# A nanobody against a thioredoxin-like protein from Haliotis

The starting design was a 118-residue nanobody that laid its CDR3 along surface loops of a thioredoxin-like protein, or one domain of it, from Haliotis. All structures and outcomes here come from prediction, not measurement, and real binding may differ.

Target: MRHVRTRVDFDESLAVNHGKLVVVDFYRDGCPACKEMTPFLEFLSKDFMYRDIVFLKVNVDVNQETATACNVTFLPTFKFYRSRREVDQIEGADQSQLVAKIQKHM

Starting nanobody: EVQLVESGGGLVQPGGSLRLSCTASGMVTDINELGWYRQAPGNQRELAATITTGGIINYADSVKGRFTISRDKNTVYLQMNSLKPEDTAVYYCHLDQEISPYVTRMYWGQGTQVTVSS

The predicted pose of the binder on its target:
């Protein structure tokens, strides 16, 4: 999974993955709700079913410009993009909802 | 909901001191962390100092030994000593609230300007 550290890198990551579903995990180190989602996201990223899905991580303390621009106030927040446009989001650590929304938009 | 109100900013000469305060009001329960971030012109917002509910304190390297964070109930303070022009920034109060084991909510104050100039 890729860690996106700047707003420019975030915008470029969306642009180069035009036509693919991009799932972005907004998180903070030491966030209790965030801790369990990283292994789950890694598991999904290695599943052949999701091979065409791009998984990105944004640490809100490292890349605050991106978090602010995306209006992230809850952690973890998962945002779903297609062709540089947000198509869905999840606020909170909900593995079943994450899979359901991935399948909805893939 | 929680509201954060900062005060104590202003203009000060290099070597001077300021004390910032931030009071949290509203549904102020289950606080994980309180603190201060700052944003200089043209830069990203960065951590300055934080304190957890358990009393664990974290300072940015650039302010260690000059800034002291403290907490009294729902109010957090930042004592800023030996101020430098590089400390010029908008200082934001920040609060993390545990909504549930599955969701944390971030709150930000409106910011208070600190200007260090001769």
């Amino acid at each position: 999974m890729r860690h996106v550290r700047t707003r420019v890198d975030f915008d470029e990551s969306l642009a180069v993955n035009h036509g693919k579903l991009v799932v972005v995990d907004f998180y903070r180190d030491g966030c209790p709700a965030c801790k369990e989602m990283t292994p789950f996201l890694e598991f999904l990223s290695k599943d052949f079913m999701y091979r065409d899905i791009v998984f990105l991580k944004v640490n809100v303390d490292v890349n605050q410009e991106t978090a602010t621009a995306c209006n992230v106030t809850f952690l973890p927040t998962f945002k779903f993009y297609r062709s540089r446009r947000e198509v869905d989001q999840i606020e909170g650590a909900d593995q079943s909802q994450l899979v359901a929304k991935i399948q909805k938009h893939m | 909901e929680v509201q954060l109100v900062e005060s104590g900013g202003g203009l000060v000469q290099p070597g001077g001191s300021l004390r910032l305060s931030c009071t949290a009001s509203g549904m102020v329960t289950d606080i994980n962390e309180l603190g201060w971030y700052r944003q200089a012109p043209g830069n990203q917002r960065e951590l300055a100092a934080t304190i957890t509910t358990g009393g664990i304190i974290n300072y940015a390297d650039s302010v260690k030994g000059r800034f002291t964070i403290s907490r009294d109930k729902n109010t957090v303070y930042l004592q800023m000593n030996s101020l430098k022009p590089e400390d010029t920034a908008v200082y934001y109060c920040h609060l993390d609230q545990e909504i549930s084991p599955y969701v944390t909510r971030m709150y930000w104050g409106q910011g208070t300007q600190v200007t260090v100039s001769s």

Numbering is sequential along each chain, not by an antibody scheme. In CDR3, Y102, T104 and M106 made backbone-to-backbone hydrogen bonds with target A93, L75 and T73, respectively, while V103 and R105 rested against target F74. Binder H94 and D96 held target R28, and framework R45 reached target Q64. Every edit was in the nanobody, and each mutant was built on and compared with the reference, the best design up to that point.

## 1. N32K+R105G

N32 in CDR1 grazed target P32, and R105 lay against target F74. With both edits in place, the target was predicted to be engaged far worse than by the reference. No reliable pose emerged. Glycine may have removed support for F74 and loosened CDR3, but the lysine could also have contributed.

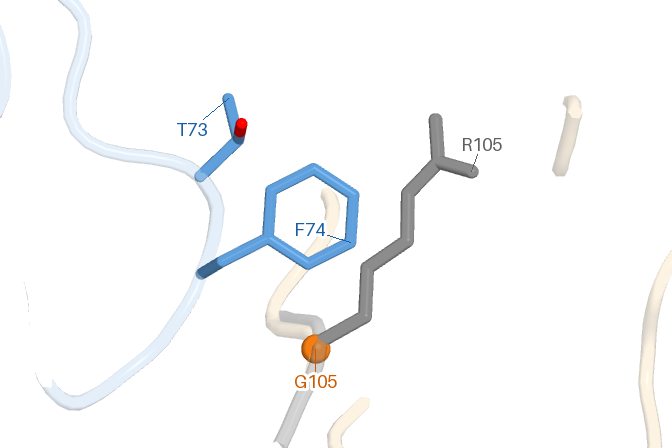
R105G beside target T73 and F74, with the old side chain gray, the new one orange and target residues blue. Here and below, any dashes link polar atoms that lie close in one sampled model; the discussion ignores those that don't recur across predictions.

## 2. M106F

M106 nestled among target R28, V60, V72, T73 and L75. The mutant was predicted to perform worse than the reference. Phenylalanine kept the backbone bond and the hydrophobic neighbours but no longer reached R28. A rigid ring probably fitted this pocket less well than flexible methionine.

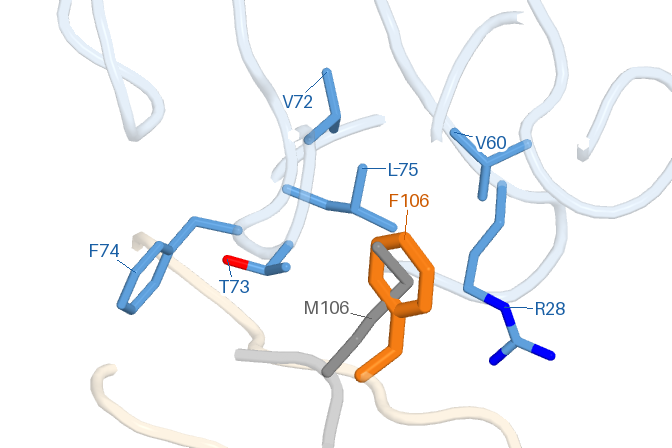
M106F among target R28, V60, V72, T73, F74 and L75.

## 3. Y102H

Y102 held target A93 through its backbone. The computed verdict was a probable wash. Histidine kept that bond and added some contact with A93, suggesting that the main chain mattered more than the choice of ring.

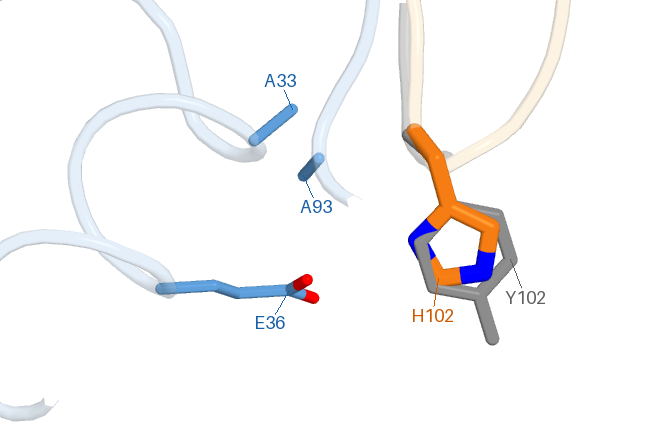
Y102H with target A33, E36 and A93.

## 4. V103R+T104L

V103 touched target F74 and G92, and T104 was backbone-bonded to target L75. Binding was expected to be on par with the reference. Arginine additionally reached target E91, without a salt bridge, and leucine met target C31. The extra contacts brought no net benefit.

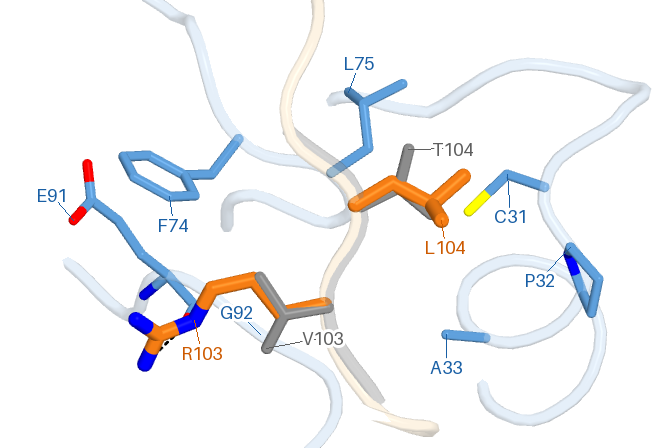
V103R and T104L near target C31, P32, A33, F74, L75, E91 and G92.

## 5. D30N+R105K+M106F

D30 in CDR1 had no consistent partner, R105 leaned on target F74, and M106 filled its pocket. Predicted engagement was worse than for the reference. Lysine touched target T73 and F74, but target R28 lost both its contact with position 106 and its hydrogen bond from H94. M106F, already harmful alone, was the likeliest cause.

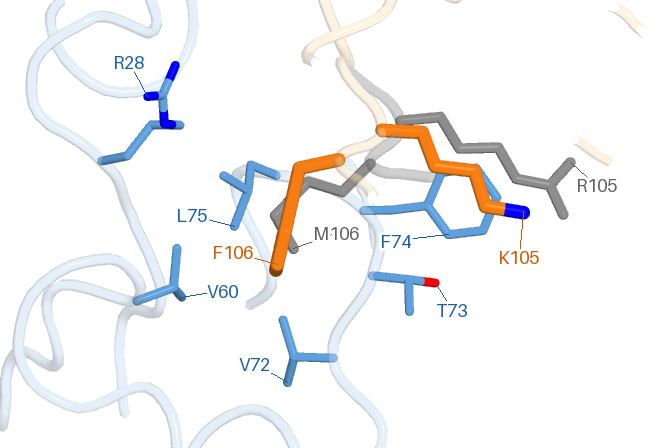
M106F and R105K with target R28, V60, V72, T73, F74 and L75.

## 6. Y102H+T104I+M106F

These three positions supplied the backbone bonds to target A93, L75 and T73. In the model, the mutant performed worse than the reference. All three bonds survived, and isoleucine settled against target C31 and L75, apparently without making up for the ring at 106.

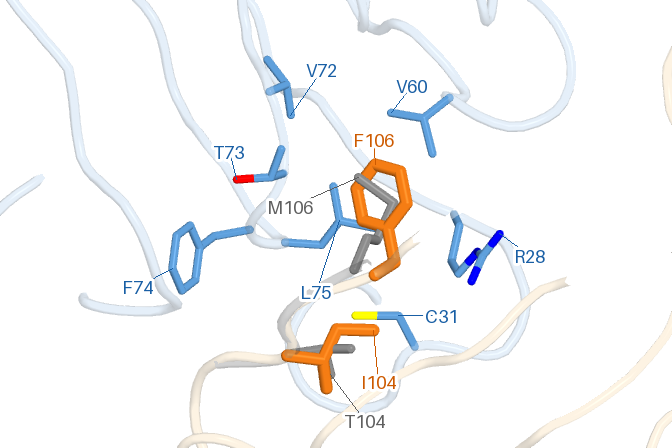
M106F and T104I with target R28, C31, V60, V72, T73, F74 and L75.

## 7. T104L

T104 offered only its backbone bond to target L75. This edit was a probable wash in the prediction. Leucine preserved the bond and again reached target C31, so there seemed to be room for a larger nonpolar group, though little reward.

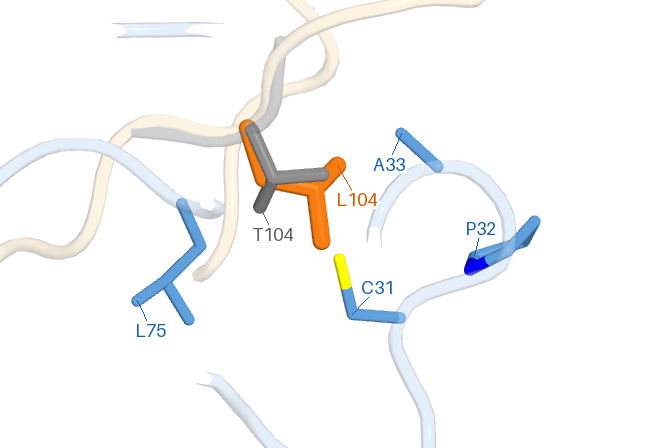
T104L near target C31, P32, A33 and L75.

## 8. P101K+Y102M+M106Y

P101 brushed target A33, Y102 bonded to target A93, and M106 occupied the pocket. The mutant was expected to bind more weakly than the reference. Lysine still only brushed A33, methionine kept the A93 bond, and tyrosine added a hydrogen bond to the backbone of target V72. Target R28 exchanged binder H94 and position 106 for binder E33 and Y37. The result fitted a cost for rings at 106, although that edit was not isolated.

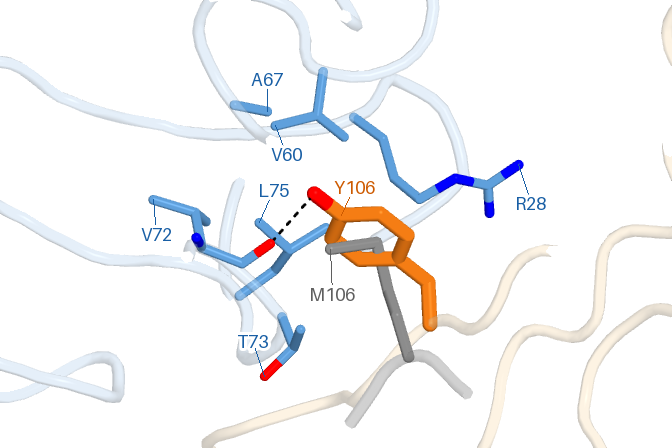
M106Y among target R28, V60, A67, V72, T73 and L75.

## 9. D96A+Y102H

D96 formed a salt bridge with target R28, and Y102 bonded to target A93. With this pair, the target was predicted to be engaged better, and the mutant became the reference. Alanine only skimmed R28, histidine behaved as before, and M106 lost contact with target V72.

Since Y102H alone had been neutral, D96A probably drove the gain. The contacts did not explain why. Perhaps the aspartate cost more to strip of water than its salt bridge repaid.

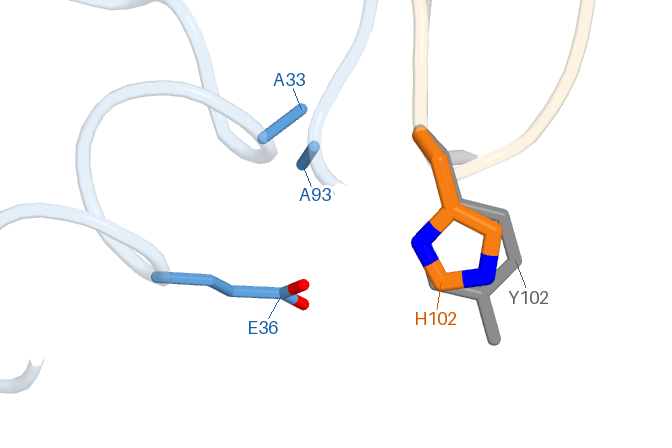
Y102H with target A33, E36 and A93.

## 10. P101Y+H102D

P101 lightly touched target A33, and H102 lay against target A93. The mutant was predicted to perform far worse than the reference. Tyrosine merely grazed target A33 and E36. Aspartate kept the backbone bond but brought a negative charge close to E36. Repulsion was a likely cause, and losing the proline may also have relaxed the loop.

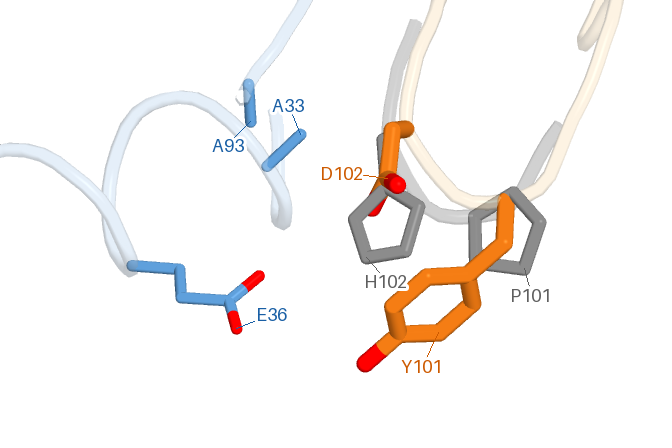
H102D and P101Y near target A33, E36 and A93.

## 11. T104S+R105K

T104 bonded to target L75, and R105 rested on target F74. The modelled result was a probable wash. Both interactions persisted, suggesting that the threonine methyl was dispensable and that lysine's long, positively charged side chain could stand in for arginine.

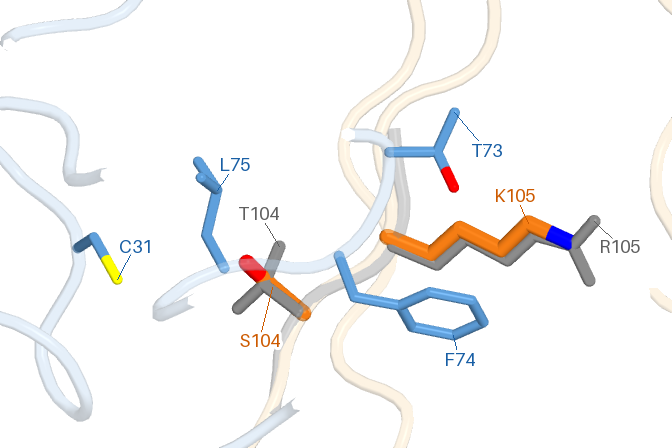
T104S and R105K with target C31, T73, F74 and L75.

## 12. P101G+R105Y

P101 sat at the edge of target A33, and R105 against target F74. Expected binding was far weaker than for the reference. The model found no convincing placement, so contacts could not explain the loss. A floppier loop, a ring crowding F74, or both might have been responsible.

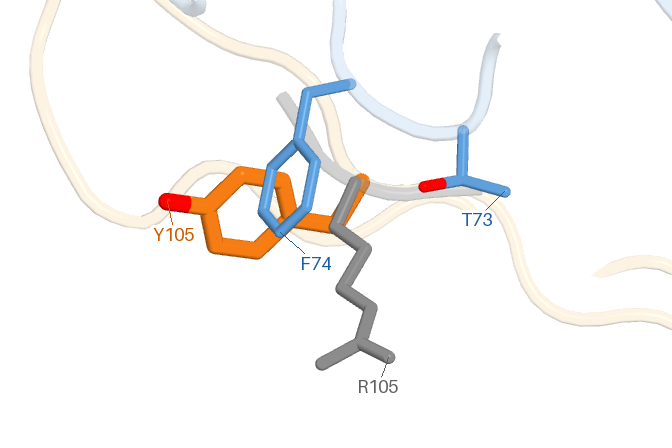
R105Y beside target T73 and F74, with the mutant laid onto the earlier design's pose.

## 13. Q97E+T104R+M106F

Q97 had no regular target contact, T104 bonded to target L75, and M106 touched target V60, T73 and L75. The target was predicted to be engaged far worse than by the reference, and no dependable pose remained. M106F alone had done less damage, so the added charges probably contributed, perhaps through arginine crowding the nonpolar patch around target C31 and L75.

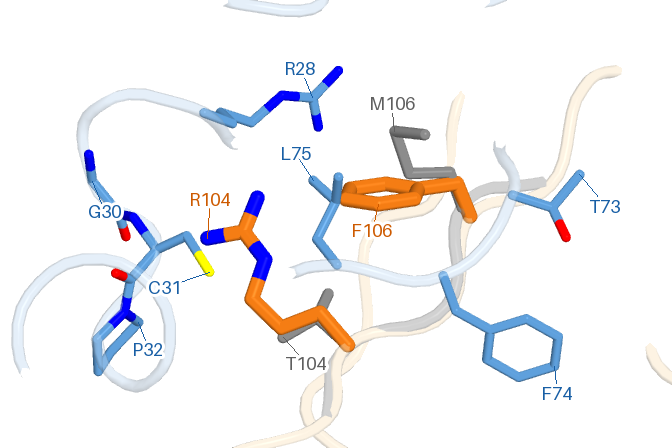
M106F and T104R near target R28, G30, C31, P32, T73, F74 and L75, with the mutant laid onto the earlier design's pose.

## 14. E98D

E98 in CDR3 made no lasting contact with the target. This mutant was predicted to perform better and became the reference. Aspartate only brushed target P32, but H94 now pressed against target R28 and I99 against target F74. The shorter side chain may have helped indirectly, by letting the loop settle.

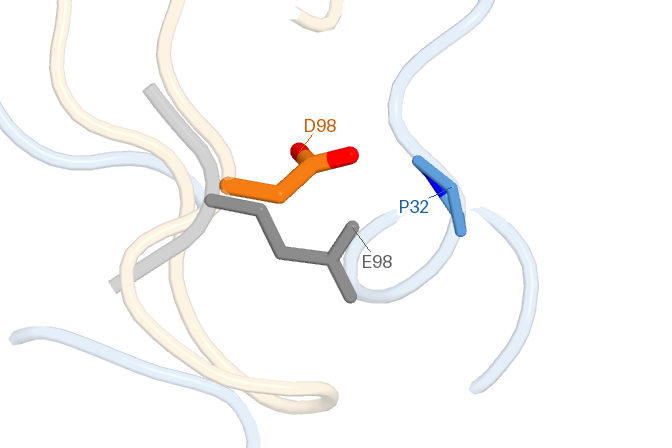
E98D near target P32.

## 15. E33D+A96S+T104I

By now E33 in CDR1 formed a salt bridge with target R28, which A96 skimmed, and T104 still bonded to target L75. The computed outcome was a probable impairment, and a large one. Neither aspartate nor serine held R28. H94 lost its close contact with that arginine, and framework Q44 and R45 lost hydrogen bonds to target Q64. Isoleucine met target C31 and L75, and M106 regained R28, but neither compensated. Shortening E33 was a plausible, unproven cause.

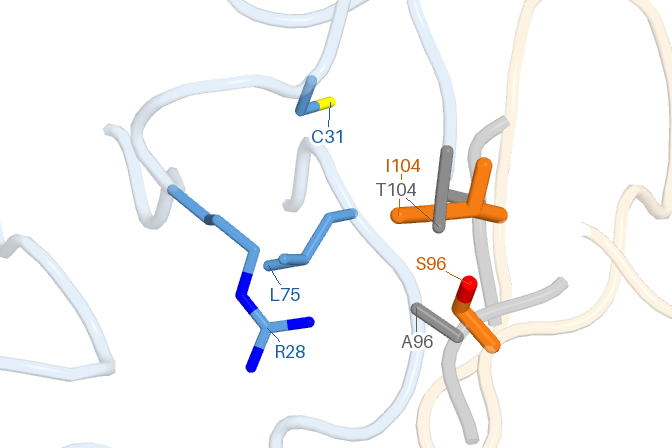
T104I and A96S with target R28, C31 and L75.

## 16. L34M+T53S+T104L

L34 in CDR1 and T53 in CDR2 had no persistent target contacts, while T104 had its backbone bond to target L75. Binding was expected to be stronger, and the mutant became the reference.

M34 and S53 stayed clear of the target, and leucine touched both target C31 and L75. Framework Y37 gained hydrogen bonds to target R28 and D61, while R45 lost a bond to target Q64 and I99 left target F74. T104L had been neutral earlier, so the gain may have depended on its companions or on the altered CDR3.

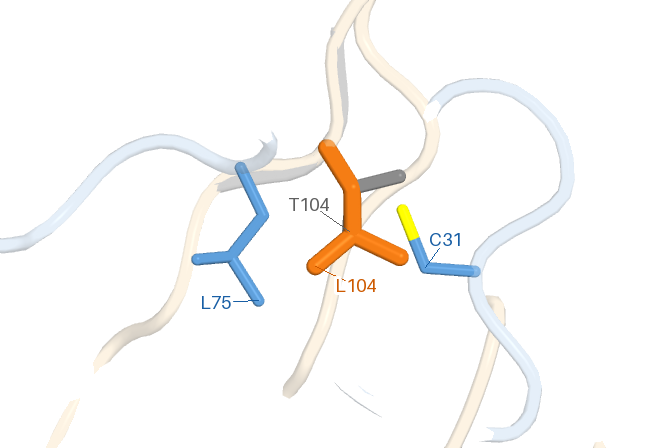
T104L with target C31 and L75.

## 17. R105L

R105 still lay against target F74. With leucine there, predicted engagement was worse than for the reference. Leucine touched target T73 and F74, and I99 returned to F74, but M106 lost target V60. Given lysine's earlier tolerance, a long cationic side chain probably suited this aromatic neighbour better than a short hydrophobic one.

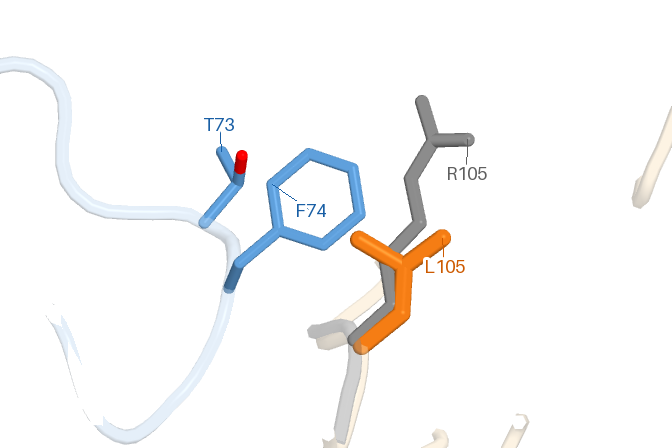
R105L beside target T73 and F74.

## What this target wants

The best design was mutant 16, carrying L34M+T53S+D96A+E98D+Y102H+T104L. It had a confidently modelled interface and was predicted to bind far better than the start.

Final nanobody: EVQLVESGGGLVQPGGSLRLSCTASGMVTDINEMGWYRQAPGNQRELAATITSGGIINYADSVKGRFTISRDKNTVYLQMNSLKPEDTAVYYCHLAQDISPHVLRMYWGQGTQVTVSS

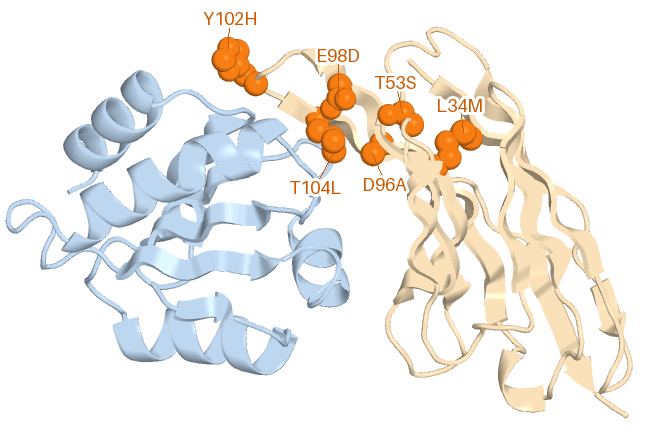
The final complex, with the target pale blue, the binder pale orange and side chains that differ from the start as orange spheres.

The predictions favored a CDR3 whose backbone at 102, 104 and 106 paired with target A93, L75 and T73. They preferred flexible methionine in the pocket at 106 and arginine, or perhaps lysine, at 105 against target F74. Position 104 accommodated leucine beside target C31 and L75, position 103 took valine or arginine, and 102 took tyrosine or histidine.

Target R28 was best served by binder E33, Y37 and H94, with a small alanine at 96 and the nearby acid at 98 shortened to aspartate. Framework Q44, R45 and W108 surrounded target Q64.

The predictions disfavored aromatic rings at 106 and leucine at 105. Less certainly, because these came only in combinations, they argued against an acid at 102 near target E36, arginine at 104, glycine or tyrosine at 105, shortening E33 and replacing P101.